Mutating a minibinder against a Bacillota esterase

The binder covers a patch of this Bacillota esterase made mostly of loops and neighboring strands, where nonpolar side chains lie among lysines, arginines and exposed backbone. The target sequence may represent just one domain of the protein.

Target: MFIYKHEVQYYETDRMGITHHSNYVRWMEEARTLFLREIGWPYERIEEEGIISPVTSLSCEYKATSTFADEISIEITVKGVKSARLSFEYRMLNQDGTIVCTAVSEHSFMSKEGKFVNLKRDYPIFFDLLKEQSELK

Starting binder, 78 residues: MKEFWEVILELLDILEEIIEEFGDDSEKAYAKAKEALEKYKGEYSEDQMDHLYDLVEVVLDDGYTKSEIISIYKLVFN

The binder's third and fourth helices and their connecting loop face the target, meeting mainly its Lys82 to Arg85 stretch and its Met110 to Arg121 stretch. All structures and changes in binding described here come from computation, with no measurement behind them. Each candidate mutates the baseline, the best binder so far, and is compared with it.

1. Q: The binder's loop residue Tyr64 lies against target Ala84 and Arg85 and hydrogen-bonds to the Ala84 backbone. What follows from mutating tyrosine 64 to isoleucine? A: The mutation is predicted to be strongly deleterious, and the baseline stands. No reliable binding arrangement emerges. A branched aliphatic side chain probably cannot replace the flat ring lying against the arginine.

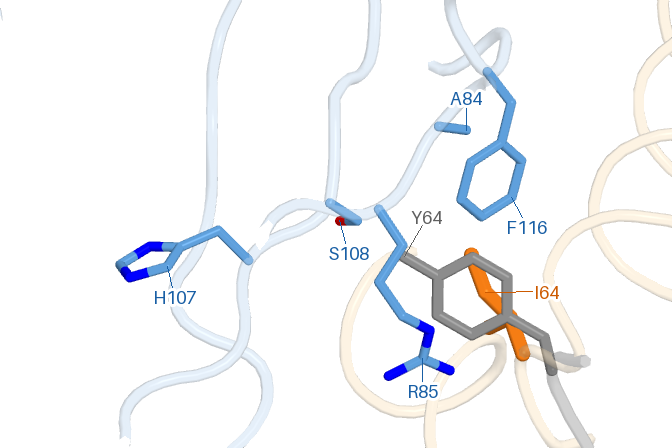
Tyrosine 64 to isoleucine, with the old side chain in gray, the new one in orange and target residues, including Ala84, Arg85 and Phe116, in blue. Dashes in these pictures mark polar contacts in a single prediction; the description keeps to bonds found in a majority of the models.

2. Q: Leu11, in the binder's first helix, has no lasting contact with the target. How does leucine 11 to phenylalanine fare? A: It is predicted to be beneficial and becomes the baseline. Phe11 also stays off the target, but binder Asp61 gains hydrogen bonds to target Ser83 and a salt bridge to Lys120. Binder Glu57, Tyr64 and Glu68 lose polar links to target Asn118, Ala84 and Arg85, respectively. Any effect is presumably indirect, perhaps through helix packing.

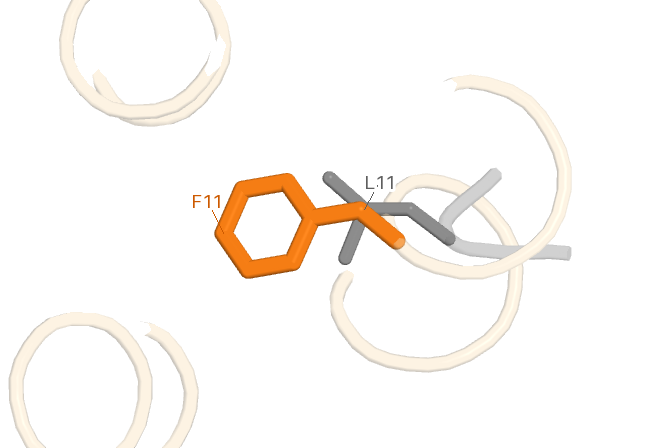
Leucine 11 to phenylalanine, with no target residue near enough to draw.

3. Q: Binder Asp62 nestles against target Ser83, Ala84 and Arg85, hydrogen-bonding to their backbone. What does aspartate 62 to valine do? A: The prediction is deleterious, so Asp62 stays. Valine touches only Arg85, and binder Asp61 loses its links to target Ser83 and Lys120. A carboxylate can accept hydrogen bonds from a loop's backbone NH groups, which valine likely leaves unsatisfied.

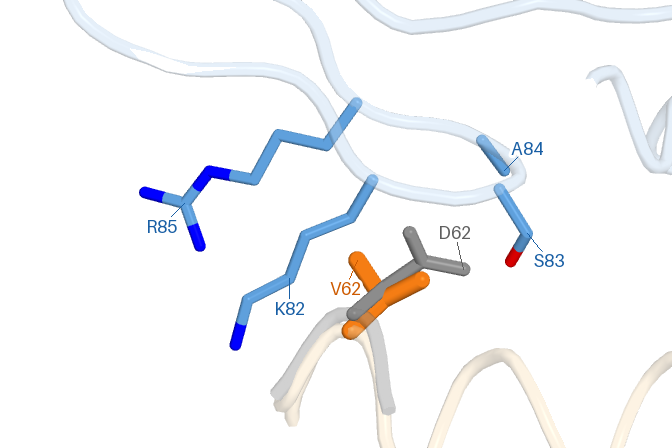
Aspartate 62 to valine beside target Lys82, Ser83, Ala84 and Arg85.

4. Q: In this baseline, binder Tyr64 rests on target Arg85. What comes of tyrosine 64 to proline? A: This is predicted to be strongly deleterious and is dropped. The model cannot place the binder with confidence. Proline restricts the loop's backbone, but since isoleucine also fares badly, loss of the aromatic ring is the simpler inference.

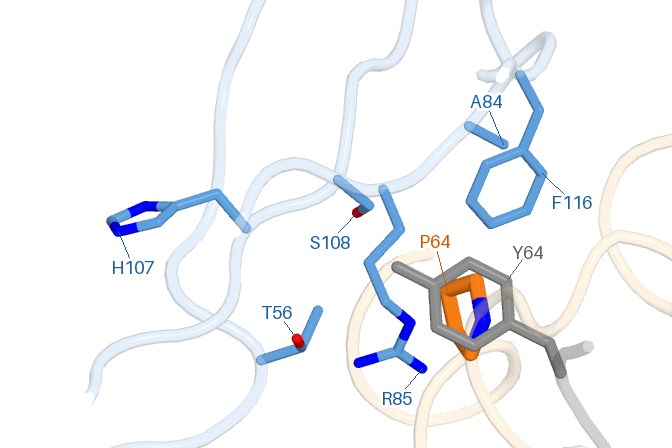
Tyrosine 64 to proline near target Ala84, Arg85, Ser108 and Phe116.

5. Q: Binder Val58 sits against target Phe116. What is the effect of valine 58 to isoleucine? A: A deleterious effect is predicted, and valine is retained. Isoleucine keeps Phe116 and also reaches target Ala84. Binder Glu57 and Tyr64 regain their hydrogen bonds, while Asp61 loses its links to target Ser83 and Lys120. The extra methyl group may crowd an already snug fit.

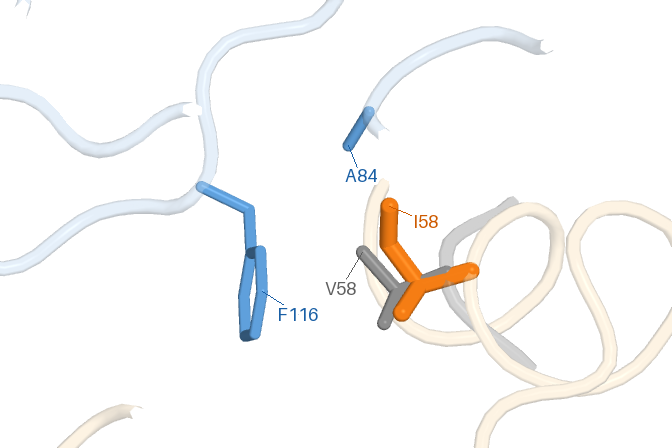
Valine 58 to isoleucine beside target Ala84 and Phe116.

6. Q: Binder Asp61 hydrogen-bonds to target Ser83, pairs with Lys120 and bonds through its backbone to Lys82. How does aspartate 61 to tyrosine compare? A: It is predicted to be neutral, leaving the baseline unchanged. Tyrosine keeps the backbone bond and lies against target Lys82 and Ser83. Either this packing compensates, or the aspartate's polar contacts contribute little.

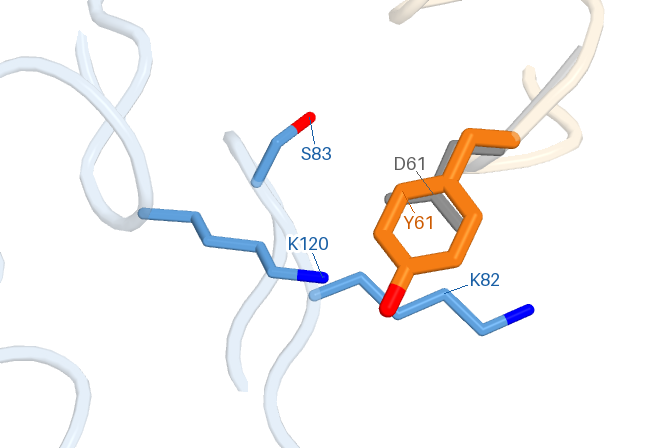
Aspartate 61 to tyrosine near target Lys82, Ser83 and Lys120.

7. Q: Binder His51 touches target Lys115, Asp54 forms a salt bridge with target Arg121, and binder Lys74 has no persistent partner. What results from histidine 51 to glutamine, aspartate 54 to glutamine and lysine 74 to arginine together? A: The combination is predicted to be beneficial, and all three enter the baseline. Gln51 still touches target Lys115, Gln54 lies against target Phe116, and Arg74 stays clear. Binder Asp50 takes over the bridge to target Arg121, and Asp62 replaces Asp61 in bonding to the target's Ser83 side chain. Adding packing while preserving a charge pair may help, but no single mutation can be credited.

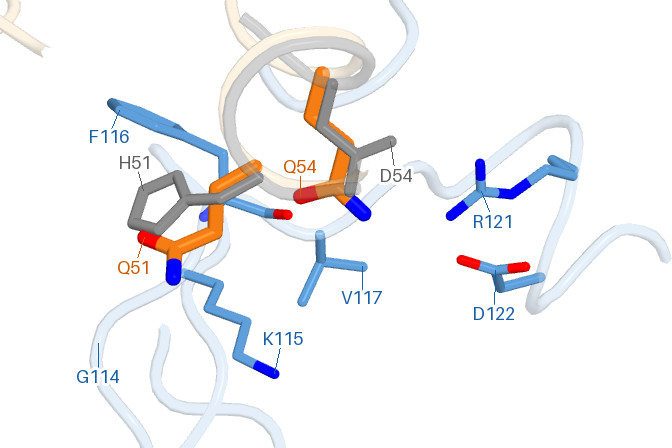
Aspartate 54 to glutamine and histidine 51 to glutamine near target Lys115, Phe116 and Arg121.

8. Q: Binder Gln51 leans on target Lys115. What happens with glutamine 51 to arginine? A: The predicted effect is neutral, and glutamine remains. Arginine keeps that contact and hydrogen-bonds to the backbone of target Glu113 and Gly114. Binder Glu57 replaces Asp50 as the partner of target Arg121, and binder Asp62 loses some hydrogen bonds. The gains and losses may cancel.

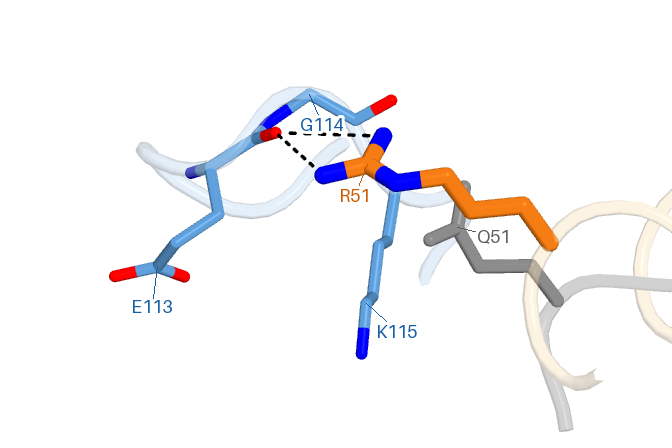
Glutamine 51 to arginine beside target Glu113, Gly114 and Lys115.

9. Q: Binder Asp62 hydrogen-bonds to target Ser83 and to the backbone of Ala84 and Arg85. What about aspartate 62 to phenylalanine? A: The candidate is set aside, as the change is predicted to be strongly deleterious. The ring touches target Ser83, Ala84 and Asn118 but makes no hydrogen bonds. Binder Asp50, Gln51 and Leu55 also lose their contacts with target Arg121, Lys115 and Phe116, respectively. As with valine, a polar site likely goes unsatisfied, and the added bulk may displace the third helix.

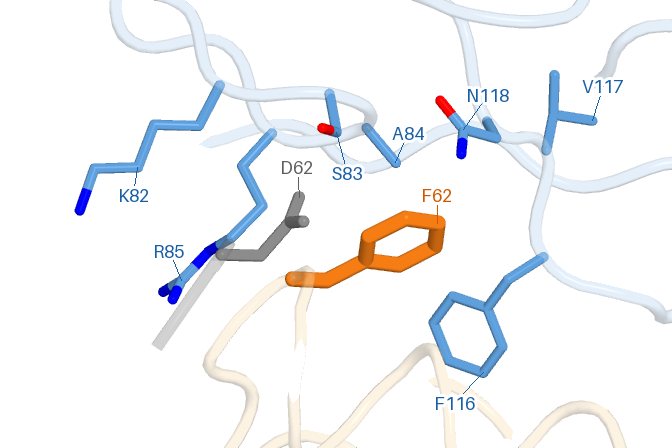
Aspartate 62 to phenylalanine near target Ser83, Ala84, Arg85 and Asn118.

10. Q: Binder Asp50 pairs with target Arg121, Asp62 grips the target's Ser83 to Arg85 stretch, and binder Ile69 touches target Phe116. How do aspartate 50 to glutamate, aspartate 62 to glutamate and isoleucine 69 to tyrosine fare together? A: They are predicted to be strongly deleterious, and none is kept. No dependable complex is modelled. Both acids keep their charge, so longer reach or the tyrosine's bulk may be responsible, but the effects cannot be separated.

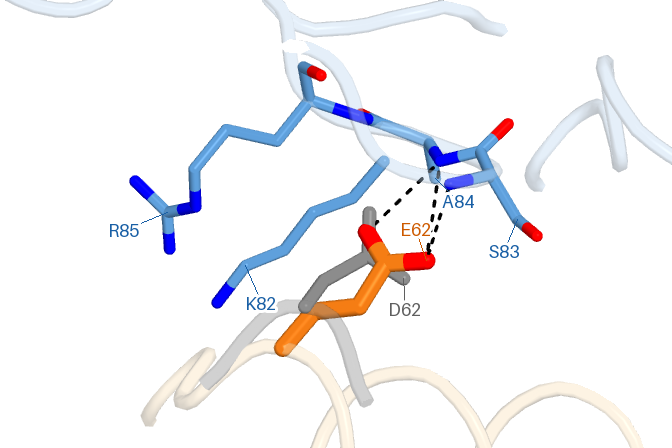
Aspartate 62 to glutamate beside target Lys82, Ser83, Ala84 and Arg85.

11. Q: Binder Asp61 contacts target Lys82 and Lys120, Tyr64 rests on target Arg85, and binder Tyr73 lies on target Met110 and Phe116. What follows from aspartate 61 to asparagine, tyrosine 64 to lysine and tyrosine 73 to tryptophan? A: The prediction is strongly deleterious, and the baseline holds. The binder's placement becomes uncertain. Lys64 is a plausible cause, since it removes the ring and puts a positive charge near target Arg85, though the other mutations may contribute.

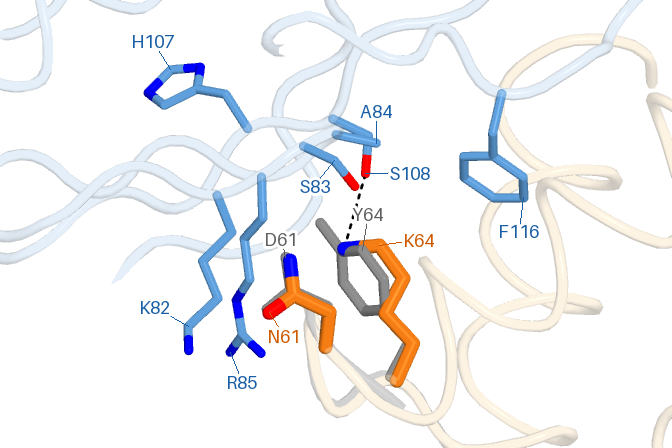
Tyrosine 64 to lysine and aspartate 61 to asparagine near target Lys82, Ser83 and Arg85.

12. Q: Binder Glu57 only grazes target Ser83 and Asn118. What does glutamate 57 to valine do? A: It is predicted to be strongly beneficial and joins the baseline. Valine's own contact is just as faint. Elsewhere, binder Asp50 and Gln54 settle against target Lys115 and binder Tyr64 hydrogen-bonds to target Ser108, while binder Asp62 and Ile72 lose packing on target Ala84 and Met110, respectively. These contacts do not clearly explain so large a gain. Removing a poorly paired charge from an acidic helix may help it seat.

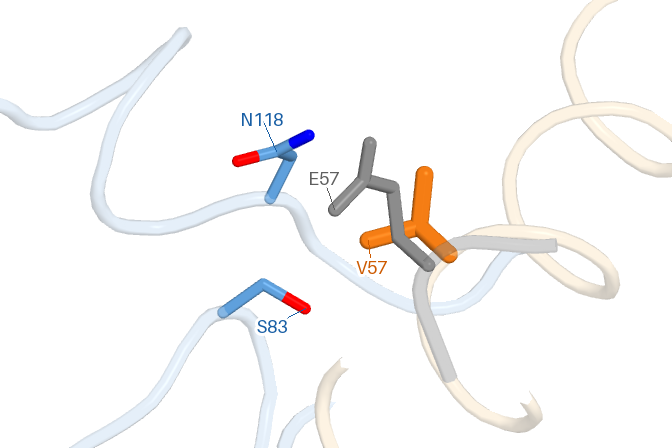
Glutamate 57 to valine near target Ser83 and Asn118.

13. Q: Binder Asp47 forms a salt bridge with target Lys115. Binder Tyr73 covers target Met110, Gly114 and Phe116 and bonds to the Gly114 backbone, while binder Leu75 touches target Pro54 and Thr56. What comes of aspartate 47 to glycine, tyrosine 73 to serine and leucine 75 to alanine? A: A strongly deleterious result is predicted, so none carries forward. All three smaller residues lose steady contact, and binder Asp50 and Gln54 leave target Lys115. Lost nonpolar packing and charge pairing probably both matter, in unknown shares.

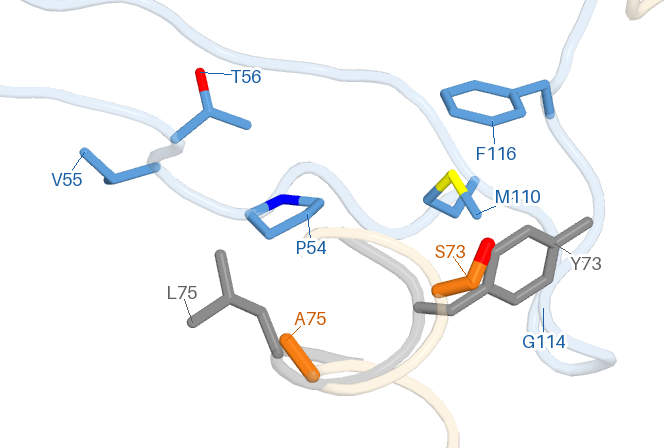
Tyrosine 73 to serine and leucine 75 to alanine near target Pro54, Thr56, Met110 and Phe116.

14. Q: Ser67, in the binder's fourth helix, makes no sustained target contact. What is the effect of serine 67 to glutamate? A: It is predicted to be neutral and is not adopted. Binder Gln51 gains a hydrogen bond to the target's Gly114 backbone, but the glutamate finds no partner, which likely explains the indifference.

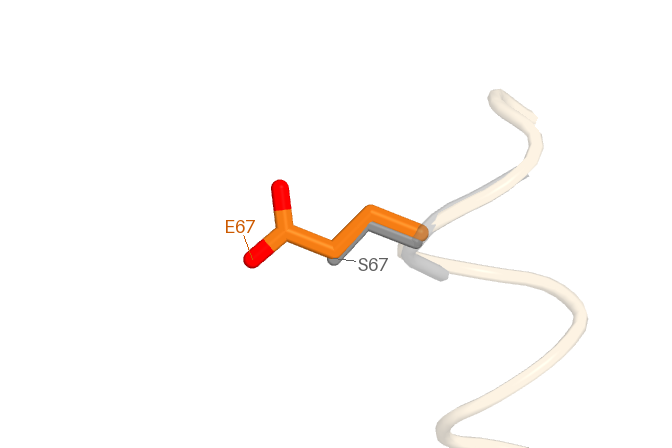
Serine 67 to glutamate, with no target residue within drawing range.

15. Q: Ser26, in the binder's second helix, also lacks a regular target contact. How does serine 26 to threonine compare? A: The baseline stays, with the mutation predicted to be neutral. Threonine likewise stays off the target, so its extra methyl group probably has little to influence.

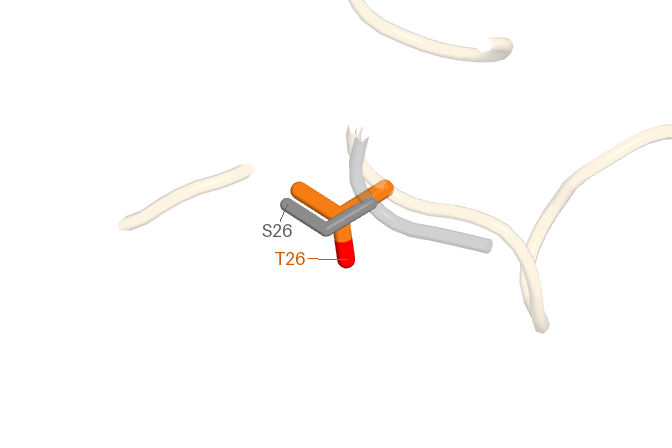
Serine 26 to threonine, with no target residue close enough to show.

16. Q: Binder Asp50 lies against target Lys115 and forms salt bridges with it and Arg121. What results from aspartate 50 to tryptophan? A: This is predicted to be deleterious, and aspartate is kept. Tryptophan rests on target Arg121 alone. Binder Gln54 shifts from target Lys115 toward Ser83 and Val117, and binder Tyr73 loses its bond to target Gly114. An aromatic ring apparently cannot replace a short acid between these positive groups.

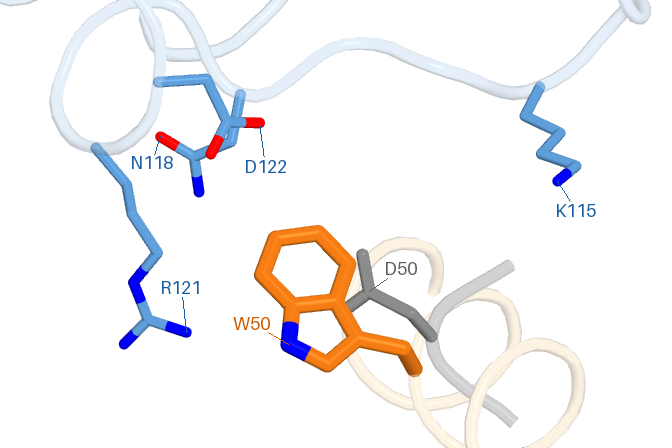
Aspartate 50 to tryptophan near target Lys115, Asn118 and Arg121.

17. Q: Glu21, in the binder's first helix, has no stable contact with the target. What happens with glutamate 21 to lysine? A: The prediction is neutral, and the baseline is unaltered. Lysine finds no target partner either, so the reversed charge is probably too remote to matter.

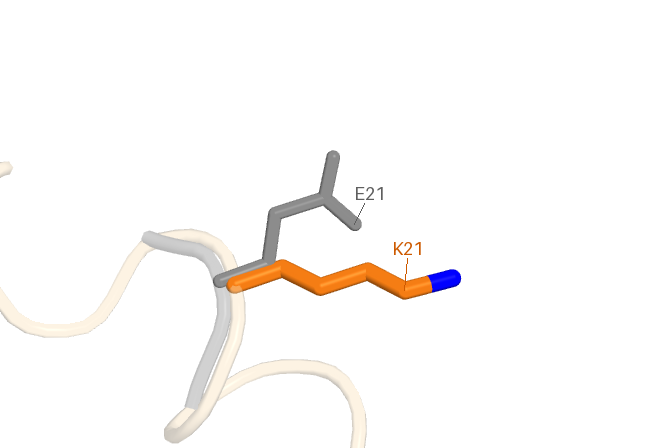
Glutamate 21 to lysine, with no target residue near enough to appear.

18. Q: Binder Leu75 rests on target Pro54 and Thr56. How does leucine 75 to isoleucine fare? A: It is predicted to be neutral, so leucine remains. Isoleucine keeps target Pro54 but loses Thr56, suggesting that a nonpolar side chain of similar size suffices here.

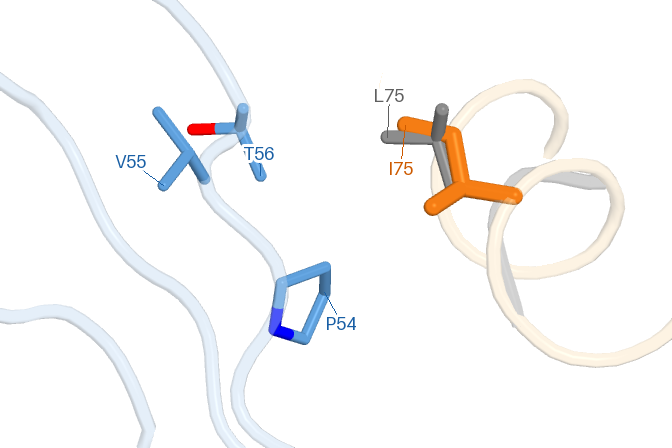
Leucine 75 to isoleucine beside target Pro54, Val55 and Thr56.

The best design overall is candidate 12, which carries leucine 11 to phenylalanine, histidine 51 to glutamine, aspartate 54 to glutamine, glutamate 57 to valine and lysine 74 to arginine. It is predicted to bind far better than the starting binder, and its interface is modelled with confidence.

Final binder: MKEFWEVILEFLDILEEIIEEFGDDSEKAYAKAKEALEKYKGEYSEDQMDQLYQLVVVVLDDGYTKSEIISIYRLVFN

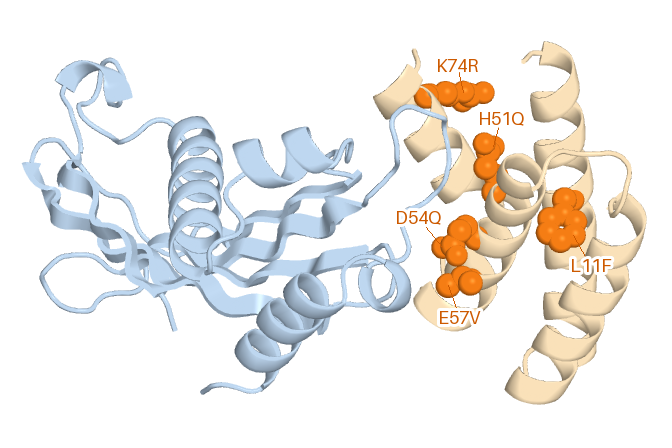
The whole final complex, with the target in pale blue, the binder in pale orange and side chains that differ from the start as orange spheres.

Against this target, the predictions favor a nonpolar center with well-placed polar anchors. Binder Leu55, Val58, Ile69, Ile72 and Tyr73 gather around target Phe116, while binder Leu75, Val76 and Phe77 extend the cover over target Pro54 and Met110. Several of these positions are never tested alone, so their roles rest on modelled contacts.

The clearest preferences in the binder are aspartate at 62 for the target's Ser83 to Arg85 backbone, tyrosine at 64 against target Arg85, and aspartate at 50 between target Lys115 and Arg121. Valine is favored over glutamate at 57, and phenylalanine over leucine at 11, although neither makes a substantial target contact. Glutamines at 51 and 54 and arginine at 74 are supported only as a group. Binder positions 21, 26, 51, 61, 67 and 75 each tolerate a single substitution.

The predictions argue against nonpolar replacements for binder Asp50 or Asp62, removing the ring at 64, enlarging Val58, and trimming Asp47, Tyr73 and Leu75 together.